The problem this site poses is how to cover a largely greasy, helical surface while accommodating the charged and polar side chains scattered along it. The target is an intraflagellar transport protein from Onchocercidae, possibly a single domain of it, and the binder is an 81-residue minibinder of three helices. All structures and outcomes here are computed predictions of binding, not measurements.

Target: MLVETIRIADEITRNTDNDGKNNYKVQARLALMNKDFREFERIYLEQNALDEVIEMYQQIGKWEEAFELAHAQNYPDLETVKSRYYHYLYDTGQDGKAAQISERDGDLLVAIELYLKAGLAIQAARILLQNPKFLLKGDLVQNVATALIRSDLFEK

Starting binder: RRELYEWLDKVRAIARGAGNGEIMKPIDKLQRLFNRLDNIIEESEDFDEETVEELSEILEEMVESAEEIKELIEEAEEEAE

Co-folded model of the target and the binder:
């Protein structure tokens, strides 16, 4: 982690020398050396280098920060960043968080599926109760009802 | 459907063996509600507004029963500590 951060900072410094431009890349290098990722983000965003910041967050494993930044900036390739963040949540067993994000974003059918996968059948059922149009989907209603009976609490 | 009823029978047997009789009522209620819901879905080809309302009421009662079961399990775990 620190070695990768230093390596990235050294690359930025070399590029500055080649271009002969102002020293914002040097200031960003100092921020990375101090582990001040927010300052690095700020400096590069002032120069419209959004791609580089998102890639840096992904390289150091800050998937949530990469996604939230891409979302806030309307990043053109937001779907790829979002997909990578969901894979991270999946791999670490955080299906419930992925469901909450999907619910916030208005992807209610995706949220229901993720809540069911996380064993949070009551939350999935509440989405159905709040959105009666989904009750027309008999298969979906059946799956949610089955999950309410088979919830993780009954495994005990 | 058959797998679910077999699973419920196993849950009932475990509850009887542990002496947790309070959980049996909400479990039986969940099974009745699921049977009603399943029959409505199978019998209805067109889900009109009245059918949707009935499904909503059944699902709400199922959520209440599931929450009751959760509370009873949590209480039993606290007493075992």

Each trial mutates the binder and is compared with the running best, which at first is the starting design.

## Trial 1: Positions 38, 41 and 67

Asp38→Asn and Ile41→Leu alter helix 2, where the aspartate hydrogen-bonds to target Gln142 and the isoleucine rests against Gly138, Val141 and Gln142. Glu67→Pro replaces helix 3's salt-bridge partner for target Arg126. The set is predicted to be strongly deleterious, with no reliable docked structure. Proline, which cannot donate a backbone hydrogen bond, may disrupt the helix, though the other mutations could contribute.

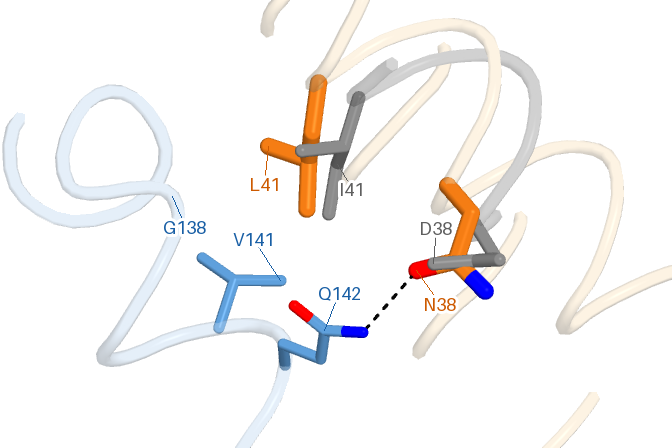
Ile41→Leu and Asp38→Asn near target Gly138, Val141 and Gln142, with old side chains gray, new ones orange and target residues blue. Here and below, any dashes link polar atoms that lie close in one sampled model; a bond that most other predictions lack is treated as absent in the text.

## Trial 2: Positions 66 and 67

Ala66→Gly removes a methyl group that touches target Ile122, and Glu67→Asp shortens the acid paired with Arg126. The prediction is strongly deleterious, and the binder's placement becomes uncertain. Both new residues are poorer helix formers, so helix 3 may suffer along with its packing.

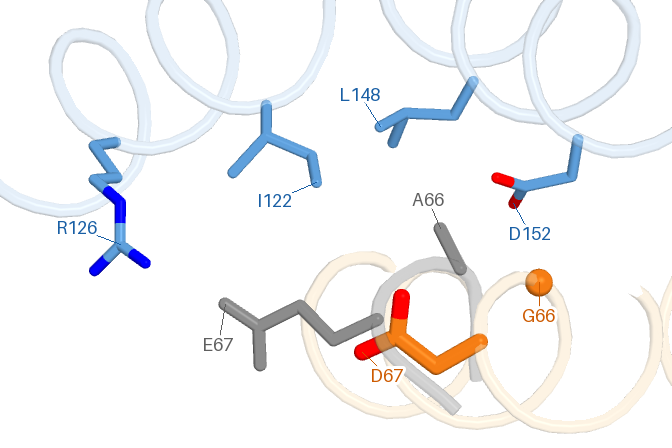
Glu67→Asp and Ala66→Gly beside target Ile122, Arg126 and Leu148.

## Trial 3: Positions 7, 70 and 73

Trp7→Tyr changes the helix 1 ring lying against target Ile149, Arg150 and Phe154. In helix 3, Lys70→Arg replaces a residue with no consistent target contact, and Ile73→Thr one that grazes target Leu153 and Lys156.

Together they are predicted to be beneficial, and this becomes the running best. Tyr7 keeps Arg150 and Phe154, Arg70 brushes Ile122 and Leu153, and Thr73 just reaches Leu153. A smaller ring may fit more comfortably, but no mutation can be credited alone.

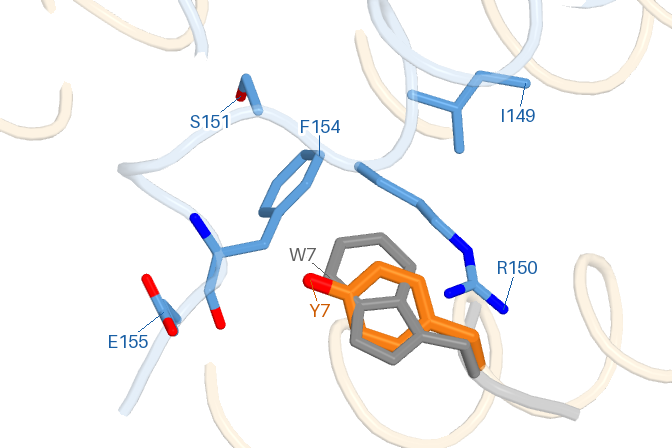
Trp7→Tyr next to target Ile149, Arg150 and Phe154.

## Trial 4: Positions 7 and 38

Tyr7→Met exchanges the ring against target Arg150 and Phe154 for a flexible chain, while Asp38→Glu lengthens the hydrogen-bond partner of Gln142. This pair is predicted to be strongly deleterious and yields no trustworthy complex. Methionine lacks a flat face for arginine and phenylalanine to lean on, and glutamate may overshoot its partner.

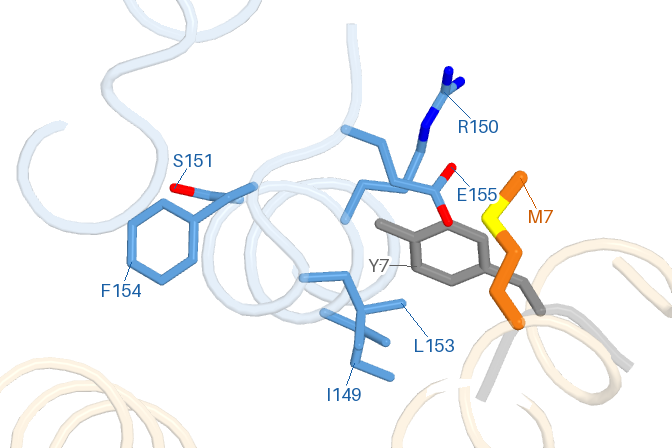
Tyr7→Met with target Arg150, Leu153 and Phe154.

## Trial 5: Positions 7, 69 and 70

Tyr7→Ala strips the same ring to a methyl. Ile69→Lys puts a charge where helix 3 meets target Leu153 and Phe154, and Arg70→Ser shortens a residue skimming Ile122 and Leu153. A strongly deleterious effect is predicted, without a dependable binding mode. Target Phe154 probably loses hydrophobic cover from two helices at once.

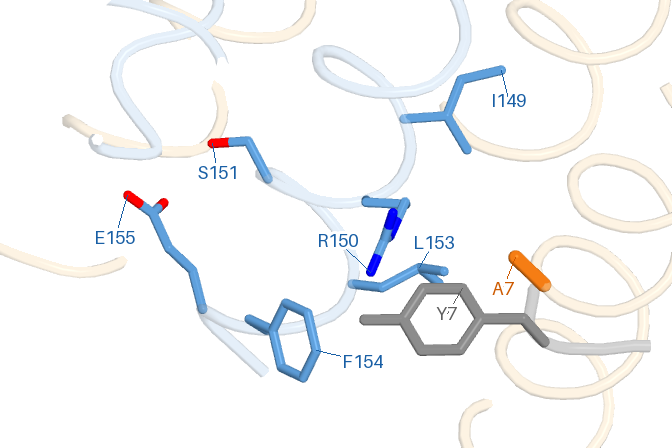
Tyr7→Ala facing target Arg150, Leu153 and Phe154.

## Trial 6: Positions 8, 47 and 67

Leu8→Gln makes a contact with target Ile149 polar, and Phe47→Tyr adds a hydroxyl to the loop residue against Leu136 and Gly138. Glu67→Pro returns, replacing a side chain that touches target Ile122 and pairs with Arg126. The combination is predicted to be strongly deleterious, leaving the docking unresolved. A distorted helix or a buried polar group could each explain it.

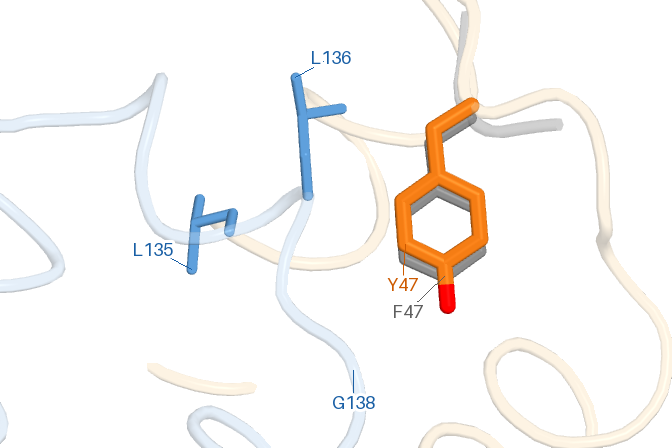
Phe47→Tyr near target Leu135, Leu136 and Gly138.

## Trial 7: Positions 27, 30 and 34

All three mutations fall in helix 2: Ile27→Asn has no persistent target contact to lose, Leu30→Lys replaces a light touch on target Ile149, and Phe34→Leu removes the ring over Ala145 and Ile149. They are predicted to be strongly deleterious, and no convincing complex forms. Polar residues at 27 and 30 may weaken the binder's own core, while leucine covers less than phenylalanine.

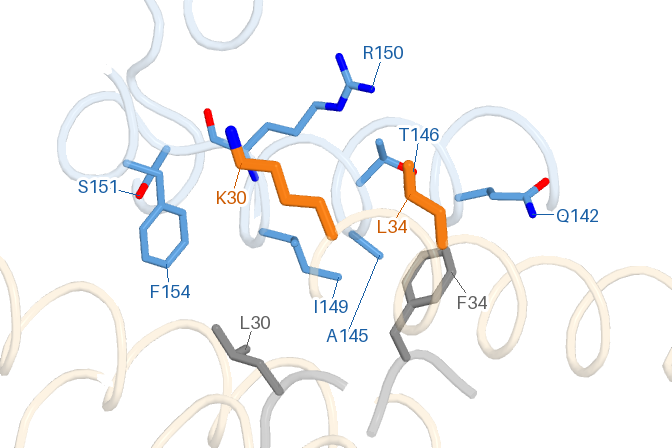
Phe34→Leu and Leu30→Lys, laid onto the earlier design's pose, near target Ala145 and Ile149.

## Trial 8: Positions 11, 56 and 63

Val11→Thr introduces a hydroxyl against target Phe154. Ser56→Lys enlarges a residue that grazes target Leu129 and Leu135, and Val63→Phe one that sits against Leu148. Here too the prediction is strongly deleterious, with the binder's position undefined. Crowding along helix 3 is plausible, as is a cost for polarity beside these hydrophobic partners.

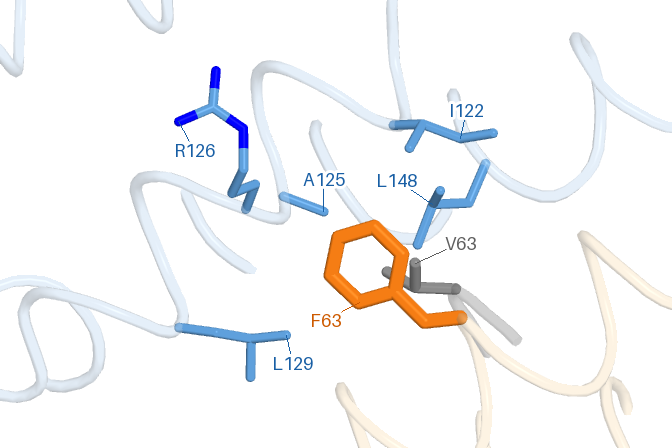
Val63→Phe among target Ile122, Ala125, Leu129 and Leu148.

## Trial 9: Positions 7, 34 and 55

Tyr7→Leu makes the contact with target Arg150 and Phe154 aliphatic. Phe34→Tyr extends the ring over target Ala145 and Ile149, and Leu55→Tyr enlarges a marginal neighbor of Leu135. The three are predicted to be strongly deleterious and give no credible arrangement. Leucine may not substitute for a flat ring, and the new tyrosines may lack room or hydrogen-bond partners.

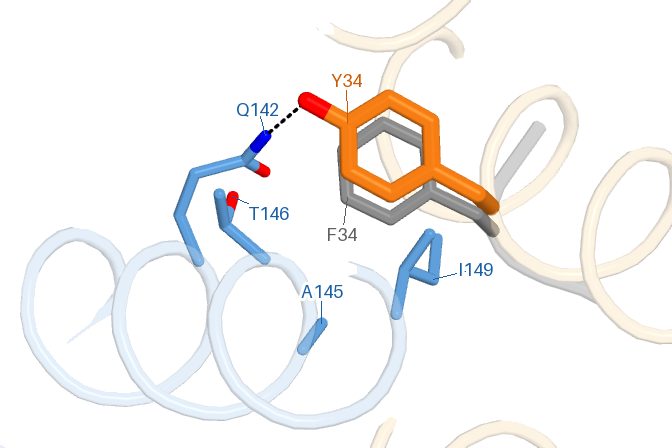
Phe34→Tyr over target Gln142, Ala145 and Ile149.

## Trial 10: Positions 7 and 41

Tyr7→Arg places a positive charge at the contact with target Arg150 and Phe154, and Ile41→Thr shrinks the residue covering Gly138 and Val141. The pair is predicted to be deleterious, though less severely than the preceding trial. With no reliable structure, repulsion from Arg150 and lost hydrophobic packing remain conjectures.

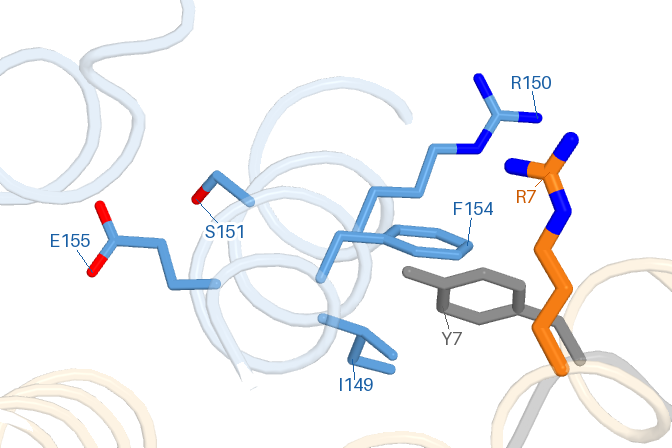
Tyr7→Arg beside target Arg150 and Phe154.

## Trial 11: Positions 4 and 47

Leu4→Phe enlarges the helix 1 residue against target Thr146, Ile149 and Arg150, and Phe47→Tyr again alters the contact with Leu136 and Gly138. Modest as they look, these mutations are predicted to be strongly deleterious, and the binder finds no settled placement. Either spot may be too snug for added atoms.

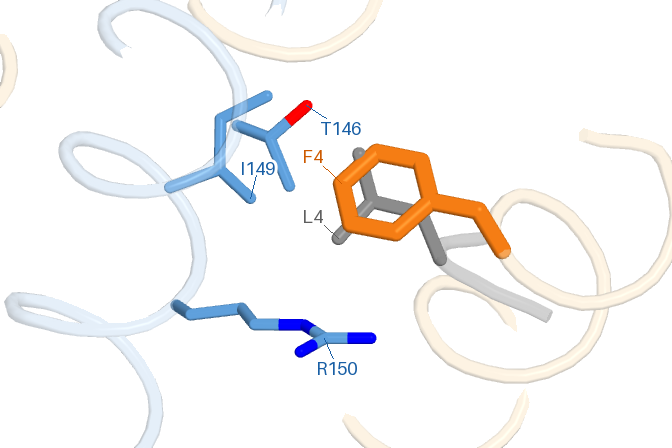
Leu4→Phe against target Thr146, Ile149 and Arg150.

## Trial 12: Positions 8, 60 and 73

Leu8→Ile reshapes a contact with target Ile149, Glu60→Val shortens the side chain lying along Leu129, and Thr73→Val removes a hydroxyl near Leu153. The predicted effect is strongly deleterious, with no well-defined complex. The old contacts do not explain so large a change, although valine may fall short of Leu129.

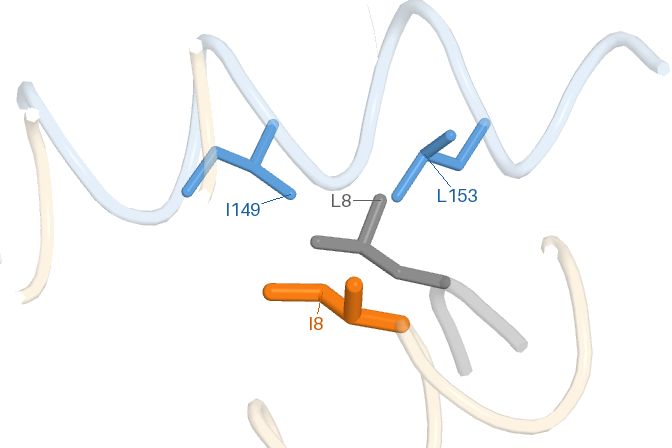
Leu8→Ile near target Ile149 and Leu153.

## Trial 13: Positions 47, 56 and 62

Phe47→Leu takes the ring from target Leu136 and Gly138. Ser56→Gly removes a side chain skimming target Leu129 and Leu135, and Met62→Tyr puts a rigid ring into the contact with Ala145 and Ile149. This set is predicted to be strongly deleterious, and its docking is unreliable. Tyrosine may not fit where methionine can bend, and glycine may loosen helix 3.

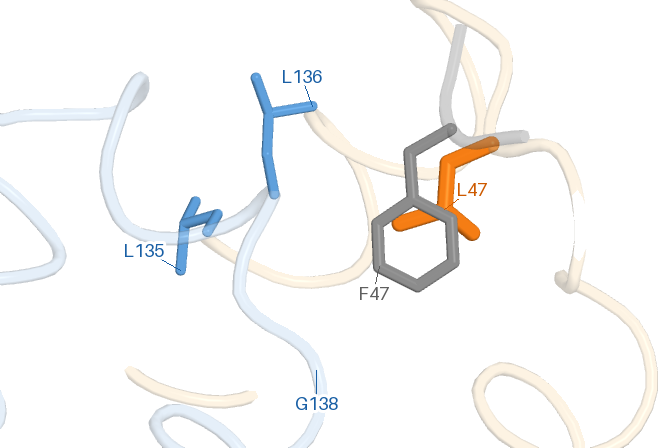
Phe47→Leu, laid onto the earlier design's pose, by target Leu135, Leu136 and Gly138.

## Trial 14: Positions 34 and 56

Phe34→Ile replaces the ring over target Ala145 and Ile149, while Ser56→Phe adds one beside Leu129 and Leu135. The exchange is predicted to be strongly deleterious, again without a believable complex. It may leave a hollow at position 34 and overfill position 56.

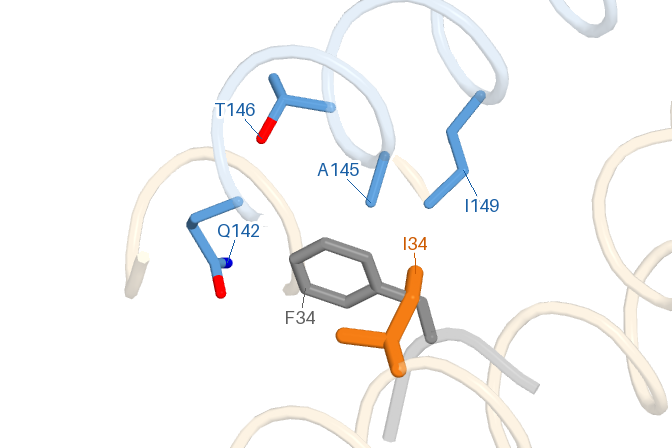
Phe34→Ile with target Gln142, Ala145 and Ile149.

## Trial 15: Positions 8, 67 and 70

Leu8→Val shortens the contact with target Ile149. Glu67→Leu removes the charge from the residue touching target Ile122 and paired with Arg126, and Arg70→Gln neutralizes a slight contact with Ile122 and Leu153. Overall this is predicted to be neutral, and the running best stays.

Leu67 keeps Ile122, and Gln70 grazes Ile122 and Asp152. Binder Val8, Val11 and Tyr7 now meet target Leu153, with Tyr7 hydrogen-bonding to its backbone, while Val11 leaves Phe154 and Val63 leaves Leu148. The salt bridge thus seems dispensable, at least with this repacking; leucine, unlike proline or aspartate, suits a helix well.

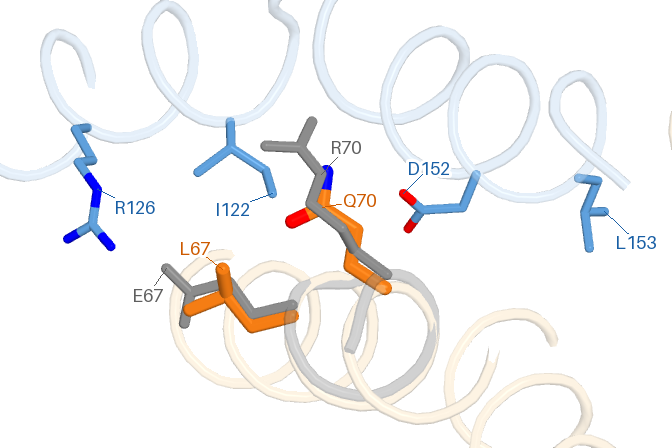
Glu67→Leu and Arg70→Gln near target Ile122, Arg126, Asp152 and Leu153.

## Trial 16: Positions 11, 24 and 37

Val11→Leu enlarges a contact with target Phe154, Met24→Gln changes a residue without lasting target contact, and Leu37→Ile rebranches the helix 2 side chain against Val141 and Ala145. The result is predicted to be neutral, so none is kept. Leu11 retains Phe154, Gln24 stays clear, and Ile37 only skims its partners. Keeping these contacts hydrophobic may be enough.

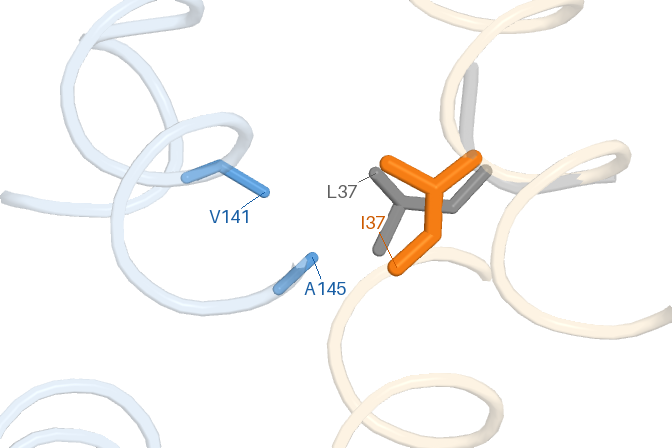
Leu37→Ile opposite target Val141 and Ala145.

## Trial 17: Positions 10 and 66

Lys10→Arg alters a helix 1 residue with no regular target contact, and Ala66→Val enlarges the one against target Ile122. The pair is predicted to be beneficial and becomes the running best.

Val66 spans target Ile122 and Leu148, and Arg10 brushes Phe154, while binder Glu67 loses its contact with Ile122. Valine plausibly fills a small hydrophobic gap, though the arginine may share the credit.

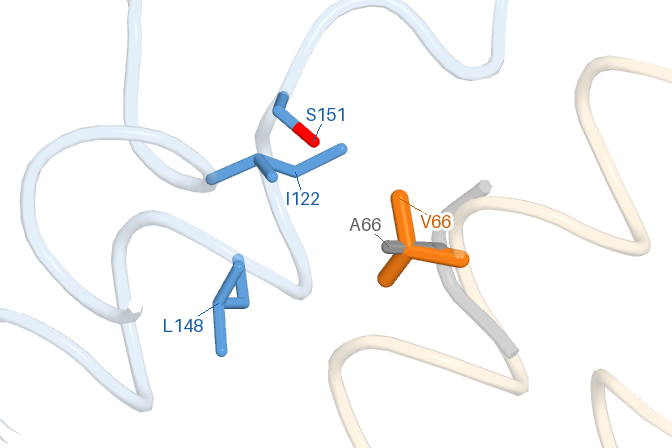
Ala66→Val beside target Ile122 and Leu148.

## Trial 18: Positions 37 and 77

Leu37→Ile recurs at target Val141 and Ala145, now with Glu77→Arg, which reverses a helix 3 charge lying against target Lys156. The prediction is neutral, and neither is carried forward. Ile37 again touches lightly, and Arg77 sits near the like-charged lysine. At the target chain's end, flexibility and solvent may soften the repulsion.

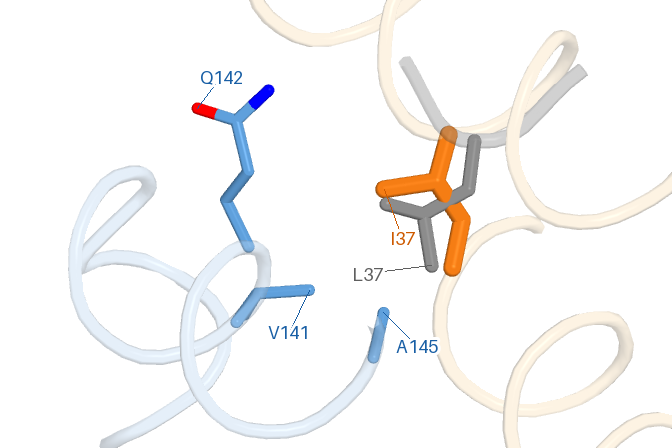
Leu37→Ile near target Val141, Gln142 and Ala145.

## Trial 19: Positions 1, 25 and 56

Arg1→Ser at the binder's N-terminus and Lys25→Glu in helix 2 change residues with no stable target contact. Ser56→Ala removes a hydroxyl close to target Leu129 and Leu135. The trio is predicted to be beneficial and is kept.

Ser1 and Glu25 remain out of contact, and Ala56 still only grazes the leucines, so the contacts do not explain the gain. Alanine's helix preference or the binder's more negative charge might.

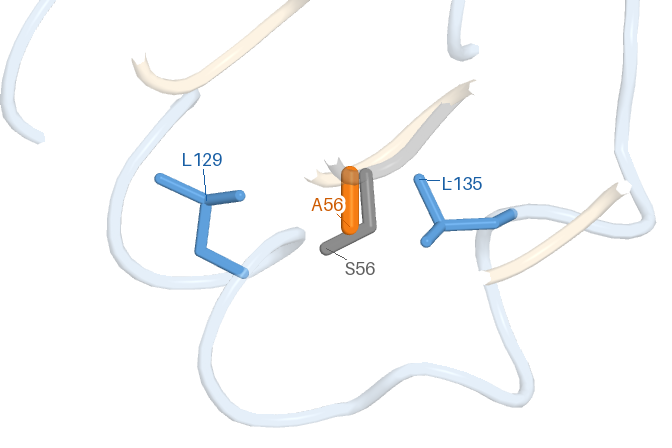
Ser56→Ala next to target Leu129 and Leu135.

## The resulting design

The best design overall comes from trial 19 and carries Arg1→Ser, Trp7→Tyr, Lys10→Arg, Lys25→Glu, Ser56→Ala, Ala66→Val, Lys70→Arg and Ile73→Thr. It is predicted to bind far better than the start, with a confidently modelled interface.

Final binder: SRELYEYLDRVRAIARGAGNGEIMEPIDKLQRLFNRLDNIIEESEDFDEETVEELAEILEEMVESVEEIRELTEEAEEEAE

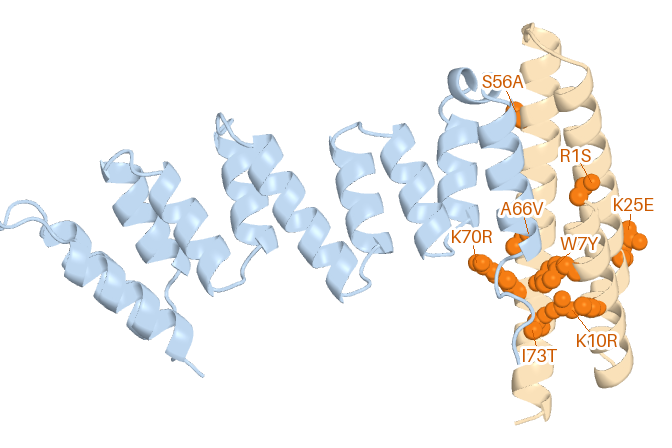
The whole final complex, with the target pale blue, the binder pale orange and side chains that differ from the start as orange spheres.

## What the target wants

The predictions favor closely fitted hydrophobic packing from all three helices, though mutations always came in groups, so single-position preferences are inferences. Binder Leu4, Tyr7, Leu8, Phe34 and Met62 surround target Ile149. Position 7 appears to need an aromatic ring against Arg150 and Phe154, and phenylalanine is favored both at 34 and at 47, which meets target Leu136. Binder Leu37 and Ile41 cover Val141.

Along helix 3, binder Val52, Leu59 and Glu60 lie against the target stretch from Ala125 to Leu135, and Ile69 meets Leu153. Valines at 63 and 66 suit target Ile122 and Leu148, while position 56 favors something small and helix-friendly.

Among polar contacts, binder Asp38 hydrogen-bonds to target Gln142 and is best left alone, while Glu3 and Glu67 pair with Arg150 and Arg126, the latter bridge apparently replaceable. The predictions argue against proline or glycine in helix 3, large rings at 4, 56, 62 or 63, and polar groups in the hydrophobic contacts at 8, 11, 41 and 69.